Researcher: The target is a FlgN family protein from Campylobacterota.

Target sequence: MLAHYLRNAIQDIDNLIEQTHKDIADIKVAKHSEVFERAKIKEELIHSFENKKSLLDNELMKMLRESGKKSLEELLNKEQQELLALMKQRLFELKVCNKQYAKYVVTISQFYNVLLDSIFPRDLEGYKVANHKPASLLTVEA

Starting minibinder: SKSILDELDLEAIMQLLLLQLAADYLYAADKLPEMSPEEIKKVQEELEKEVEKHKERFKRLFPGKGDEDFEKFAKSLI

Modeller: All structures and binding outcomes here are computed predictions, not assay results.

Researcher: Binder loop residue Leu5 touches target Leu56, Asp57 and Leu60. Is L5F expected to enhance or reduce affinity?

Modeller: It is expected to enhance it, so this mutant becomes the template for further replacements. The binder shifts, and Phe5 meets target Phe49, Lys53, Leu56, Met87 and Leu91. The larger ring probably fills this mostly hydrophobic groove better.

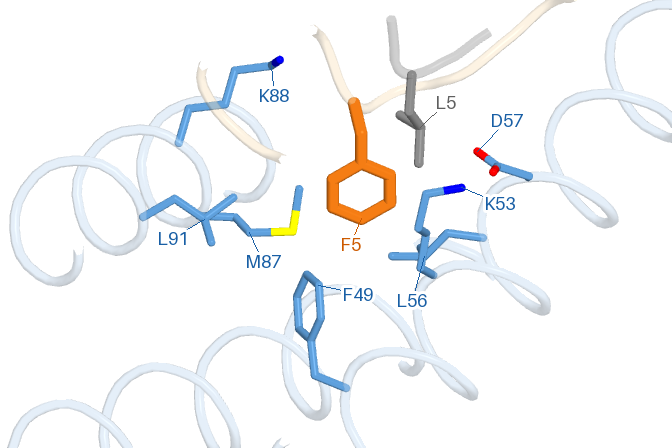
L5F near target Phe49, Met87 and Leu91, with the old side chain gray, the new orange and target residues blue. The close-ups each come from a single predicted structure, whose polar contacts are dashed; the text counts only contacts that most of the models share.

Researcher: Binder Lys2 touches target Leu64, Gln20 hydrogen-bonds to target Ala39's backbone, and Tyr25 meets target Gln110, Phe111 and Val114. Can K2N, Q20K and Y25H be regarded as beneficial?

Modeller: No, they are predicted to be detrimental. In a shifted pose, the new residues meet target Met61, Glu43 and Tyr112, respectively. Losing the hydrogen bond and tyrosine packing may contribute.

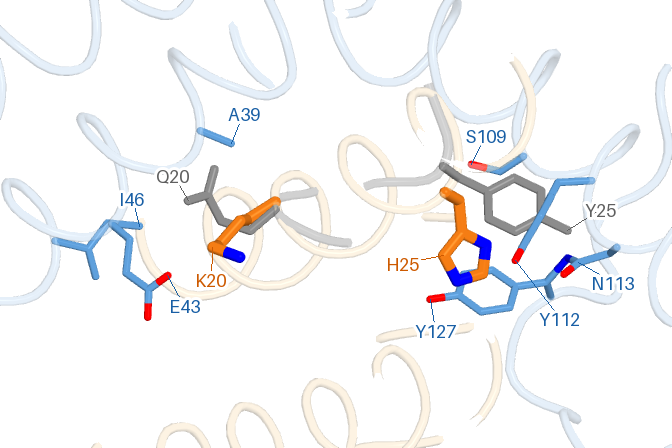
Y25H and Q20K near target Ala39, Glu43 and Tyr112.

Researcher: Binder Phe5 occupies its groove, Tyr27 touches target Phe36, and Glu48 has no stable partner. Do F5K, Y27F and E48N improve affinity?

Modeller: No, predicted affinity drops. The binder moves: Phe27 retains target Phe36 and Asn48 grazes target Ser118, but Lys5 makes no lasting contact. A charged side chain probably suits that groove poorly.

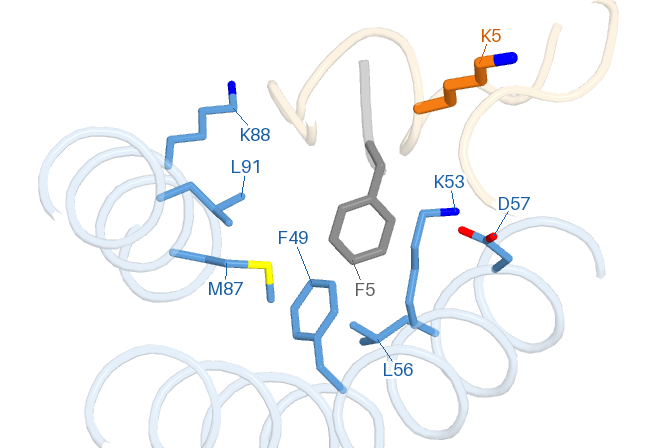
F5K near target Phe49, Leu56 and Leu91.

Researcher: Binder Ile13 rests on target Phe49, while Glu48 is unengaged. Would I13F with E48D be worth keeping?

Modeller: No, modelled binding declines. No reliable arrangement emerges, so crowding by the ring is only a guess.

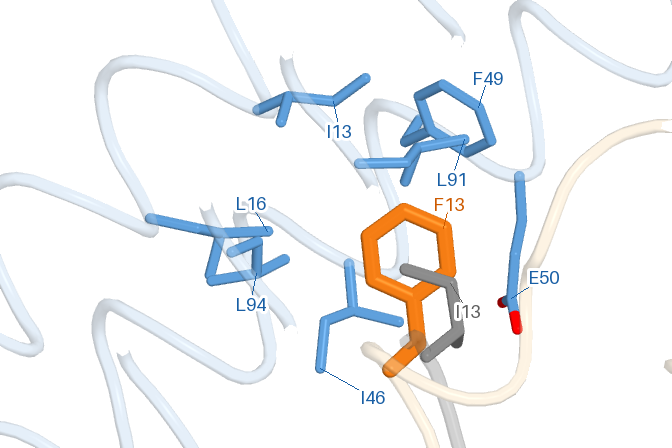
I13F near target Phe49, Leu91 and Leu94.

Researcher: Binder Leu8 grazes target Lys95, and Leu17 touches target Ile46. Are L8E and L17S expected to enhance or reduce affinity?

Modeller: They are expected to enhance it greatly, and both enter the template. Glu8 forms a salt bridge with target Lys95, Ser17 only brushes target Ile46, and binder Ile13 gains target Leu91. Charge pairing or reduced bulk could help, but neither replacement is isolated.

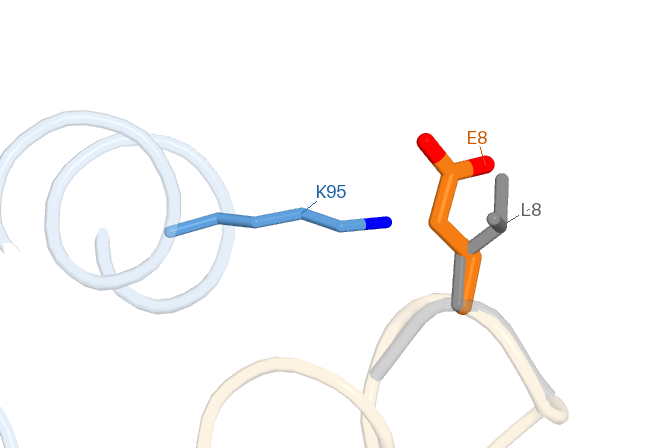
L8E beside target Lys95.

Researcher: Binder Lys2 now touches target Met61, and Ile78 skims target Val106 and Thr139. Can K2P with I78A be considered beneficial?

Modeller: No, the pair is predicted to be inconsequential, so the template stands. Pro2 adds target Leu64, and Ala78 remains peripheral. Binder Glu8 loses its salt bridge, suggesting that bridge is dispensable.

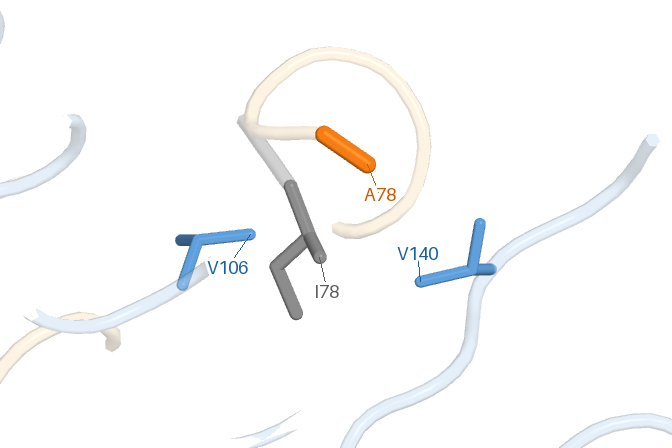
I78A near target Val106 and Val140.

Researcher: Does K2P alone, replacing the lysine beside target Met61, improve affinity?

Modeller: No, computed affinity is steady. Pro2 again adds target Leu64, while binder Ile4 trades contacts, perhaps cancelling any gain.

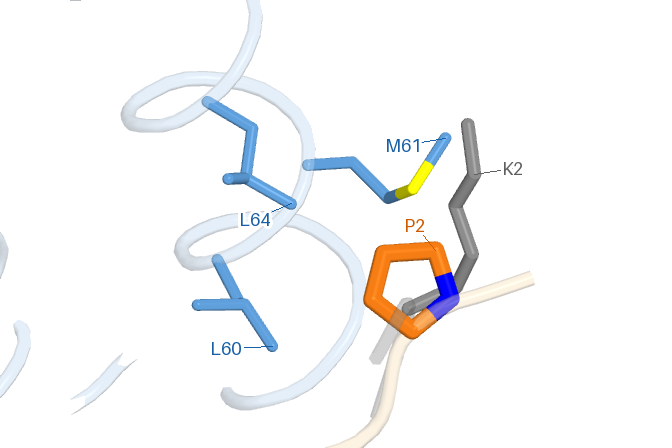
K2P near target Leu60, Met61 and Leu64.

Researcher: Binder Ala23 touches target Val35, Arg57 pairs with target Glu43 and Glu50, and Arg60 also pairs with that Glu50. Would A23L, R57I and R60G be worth keeping?

Modeller: No, predicted binding declines sharply. Leu23 keeps target Val35 and Ile57 touches target Ile46, but those salt bridges vanish and the pose changes. This acidic patch probably needs positive partners.

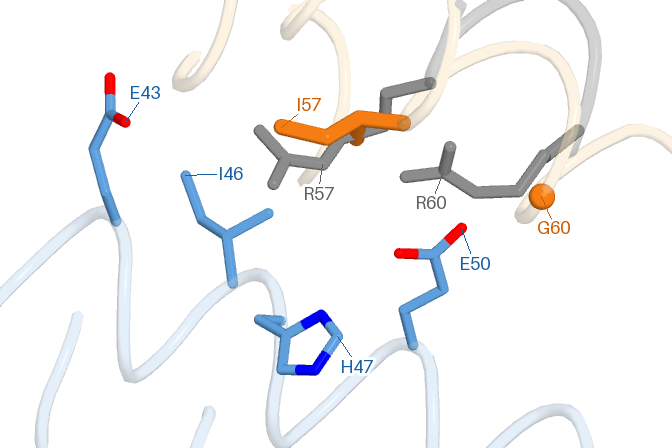
R57I and R60G near target Glu43, Ile46 and Glu50.

Researcher: Binder Ile13 touches target Phe49 and Leu91; binder Leu16 meets target Leu16, Lys42, Ile46 and Leu94; binder Leu32 grazes target Leu116. Should I13M, L16G and L32E enhance or reduce affinity?

Modeller: They are expected to do neither. Met13 retains target Phe49, and Gly16 loses most packing, while Glu32 hydrogen-bonds to the backbone of target Leu137 and Leu138. Gains may offset losses.

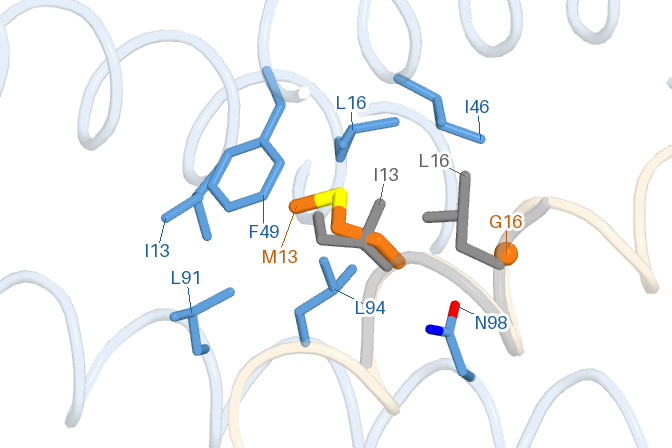
I13M and L16G near target Ile46, Phe49 and Leu94.

Researcher: Binder Ala23 sits against target Val35. Can A23I be regarded as beneficial?

Modeller: No, its predicted effect is negligible. Ile23 adds target Phe36 and Val105, but the binder shifts and its Ala22 and Leu26 lose contacts, possibly balancing the extra packing.

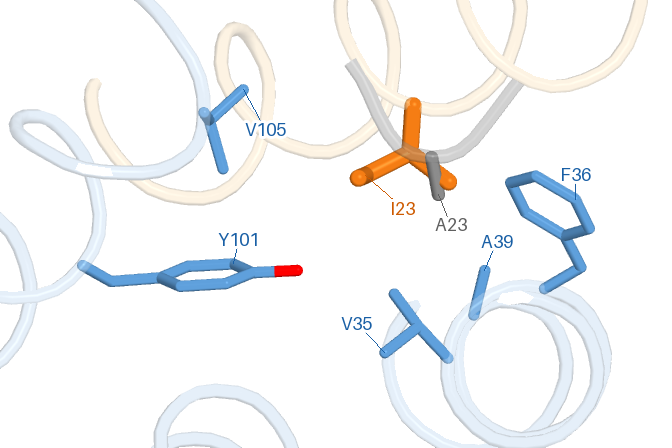
A23I near target Val35, Phe36 and Val105.

Researcher: Binder Lys2 touches target Met61, while Glu8 and Asp9 pair with target Lys95 and Lys88, respectively. Do K2L, E8L and D9F improve affinity?

Modeller: No, predicted affinity drops steeply. The binder repositions, putting Leu2 on target Leu72, Leu8 on target Lys88 and Leu91, and Phe9 near target Phe49. Removing both acids facing the lysines plausibly disturbs the helix's alignment.

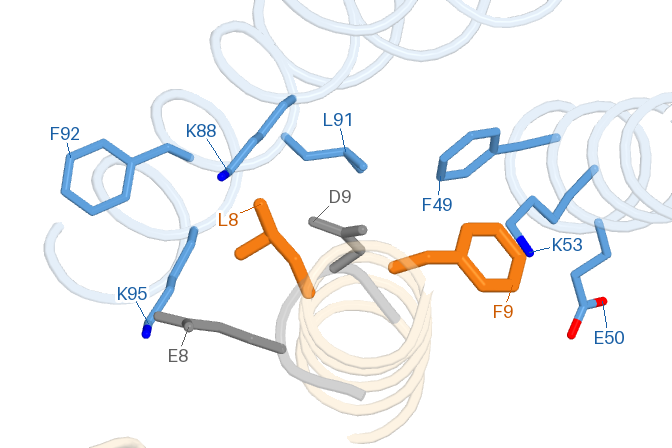
D9F and E8L near target Phe49, Lys88 and Lys95.

Researcher: Would K2I, at that loop contact with target Met61, be worth keeping?

Modeller: Not especially; modelled binding barely changes. Ile2 reaches target Leu60, Leu64 and Leu72, but packing so near the binder's end seems to matter little.

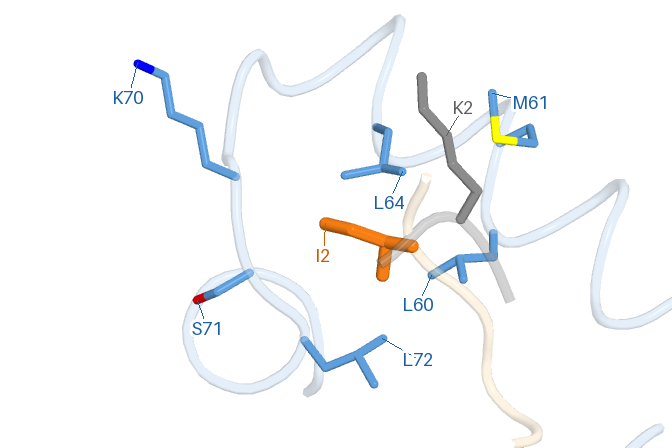
K2I near target Leu60, Leu64 and Leu72.

Researcher: Binder Asp9 pairs with target Lys88, and Asp30 hydrogen-bonds to target His32. Are D9L and D30E expected to enhance or reduce affinity?

Modeller: They are expected to reduce it. Both residues keep their neighbours in a shifted pose, but the salt bridge and hydrogen bond disappear. Packing alone apparently cannot compensate.

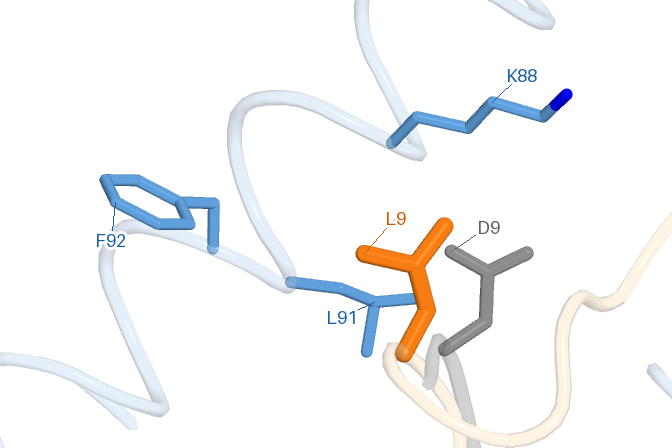
D9L near target Lys88, Leu91 and Phe92.

Researcher: Binder Asp9 pairs with target Lys88, binder Leu16 lies against target Ile46 and Leu94, and Leu61 touches target Lys53. Can D9E, L16F and L61Q be considered beneficial?

Modeller: No, they are predicted to be strongly detrimental. Glu9 keeps the bridge, Phe16 adds target Asn98, and Gln61 loosens its contact. Binder Phe5 loses target Phe49 and Leu56, so extra bulk at binder position 16 may unseat that anchor, though the cause is unresolved.

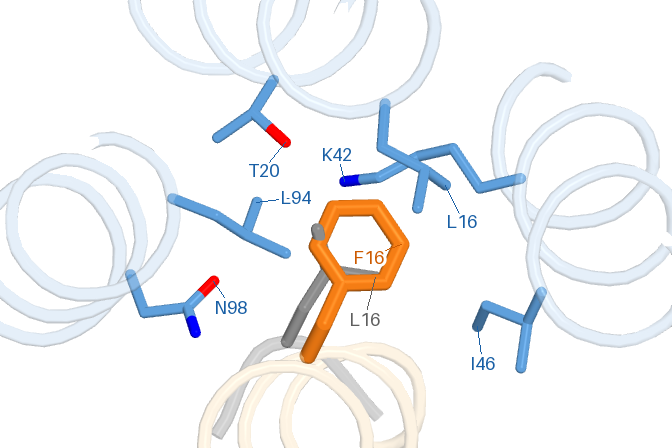
L16F near target Ile46, Leu94 and Asn98.

Researcher: Binder Ser3 hydrogen-bonds to target Asp57, and Phe5 fills the hydrophobic groove. Do S3R and F5S improve affinity?

Modeller: No, computed affinity falls sharply. The binder moves, Arg3 brushes target Leu72, and Ser5 takes over the hydrogen bond. Losing the ring from the groove is the likeliest cost.

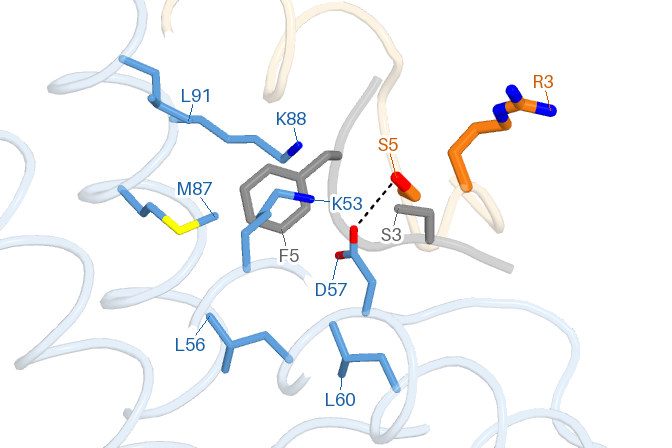
F5S and S3R near target Leu56, Asp57 and Met87.

Researcher: Binder Ala22 touches target Val105, Ala23 meets target Val35, and Ile78 skims target Val106 and Thr139. Would A22Q, A23I and I78A be worth keeping?

Modeller: Yes, predicted binding improves, and all three join the template. In an adjusted pose, Gln22 hydrogen-bonds to target Ser109 and reaches target Leu137, Ile23 adds target Phe36 and Val105, and Ala78 stays marginal. A23I and I78A appear in earlier neutral mutants, so Gln22 may matter, alone or in combination.

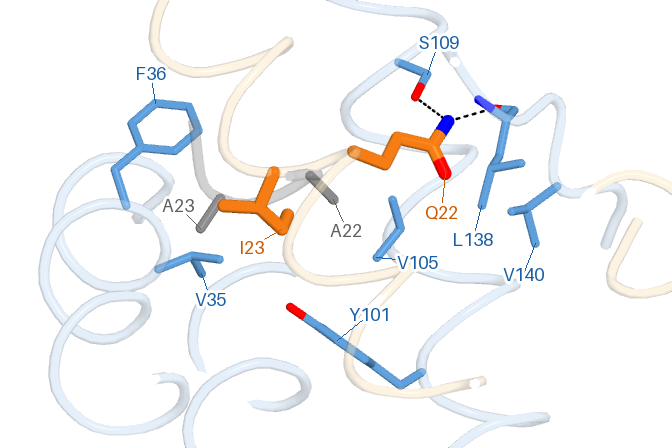
A23I and A22Q near target Phe36, Val105 and Ser109.

Researcher: Binder Leu19 touches target Asn98, Tyr101 and Ala102, while His54 grazes target Glu43. Should L19P with H54Y enhance or reduce affinity?

Modeller: The pair is expected to reduce it. Pro19 loses target Asn98, and Tyr54 remains peripheral. Proline lacks a backbone hydrogen-bond donor and probably distorts the binder's first helix.

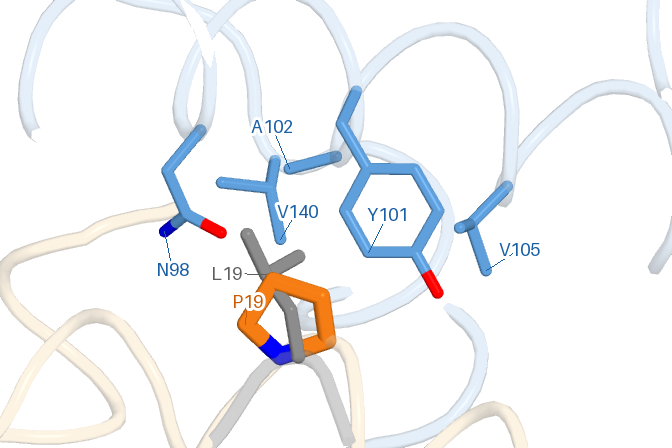
L19P near target Asn98, Tyr101 and Ala102.

Researcher: Binder Asp30 now touches target Phe36 and hydrogen-bonds to target Tyr112. Can D30S be regarded as beneficial?

Modeller: No, it is predicted to be inconsequential. Ser30 keeps both neighbours without the hydrogen bond, suggesting that bond contributes little.

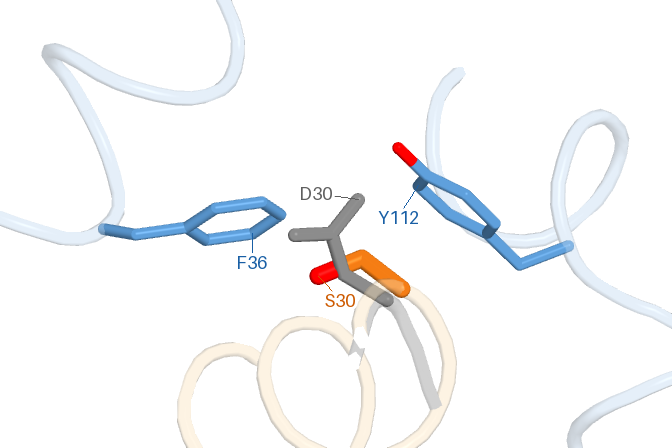
D30S near target Phe36 and Tyr112.

Researcher: Which design ranks highest overall?

Modeller: The template carrying L5F, L8E, L17S, A22Q, A23I and I78A. It is predicted to bind far better than the start, with a confidently modelled interface.

Its sequence: SKSIFDEEDLEAIMQLSLLQLQIDYLYAADKLPEMSPEEIKKVQEELEKEVEKHKERFKRLFPGKGDEDFEKFAKSLA

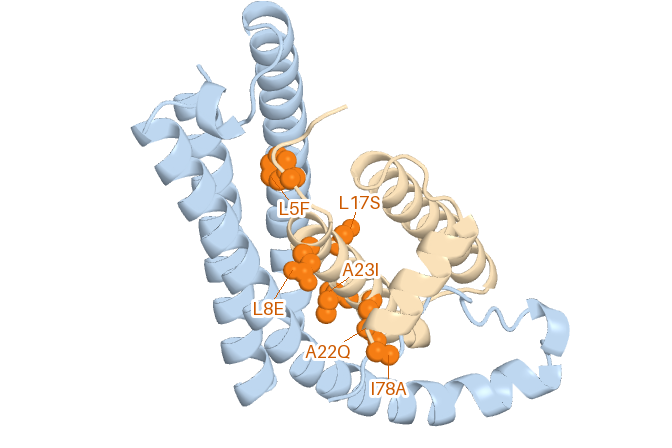
The whole final complex, with the target pale blue, the binder pale orange and changed side chains as orange spheres.

Researcher: What does this target want from a binder?

Modeller: The predictions most clearly favor phenylalanine at binder position 5, in the groove formed by target Phe49, Leu56, Met87 and Leu91. Along the binder's first helix, they favor aliphatic packing from Ile13, Leu16 and Leu19, with Glu8 and Ser17 supported as a pair, and Gln22 with Ile23 near target Ser109 and Phe36.

They also favor complementary charges: binder Asp9 facing target Lys88, and Arg57 and Arg60 on the binder's second helix facing the target's Glu43 and Glu50 patch. Binder positions 2 and 78 look tolerant, and position 30 accepts serine.

The warnings come from combined replacements, so they are less certain. In the binder, avoid polar residues at 5, aromatic bulk at 13 or 16, proline at 19, and removing the charges at 9, 57 and 60.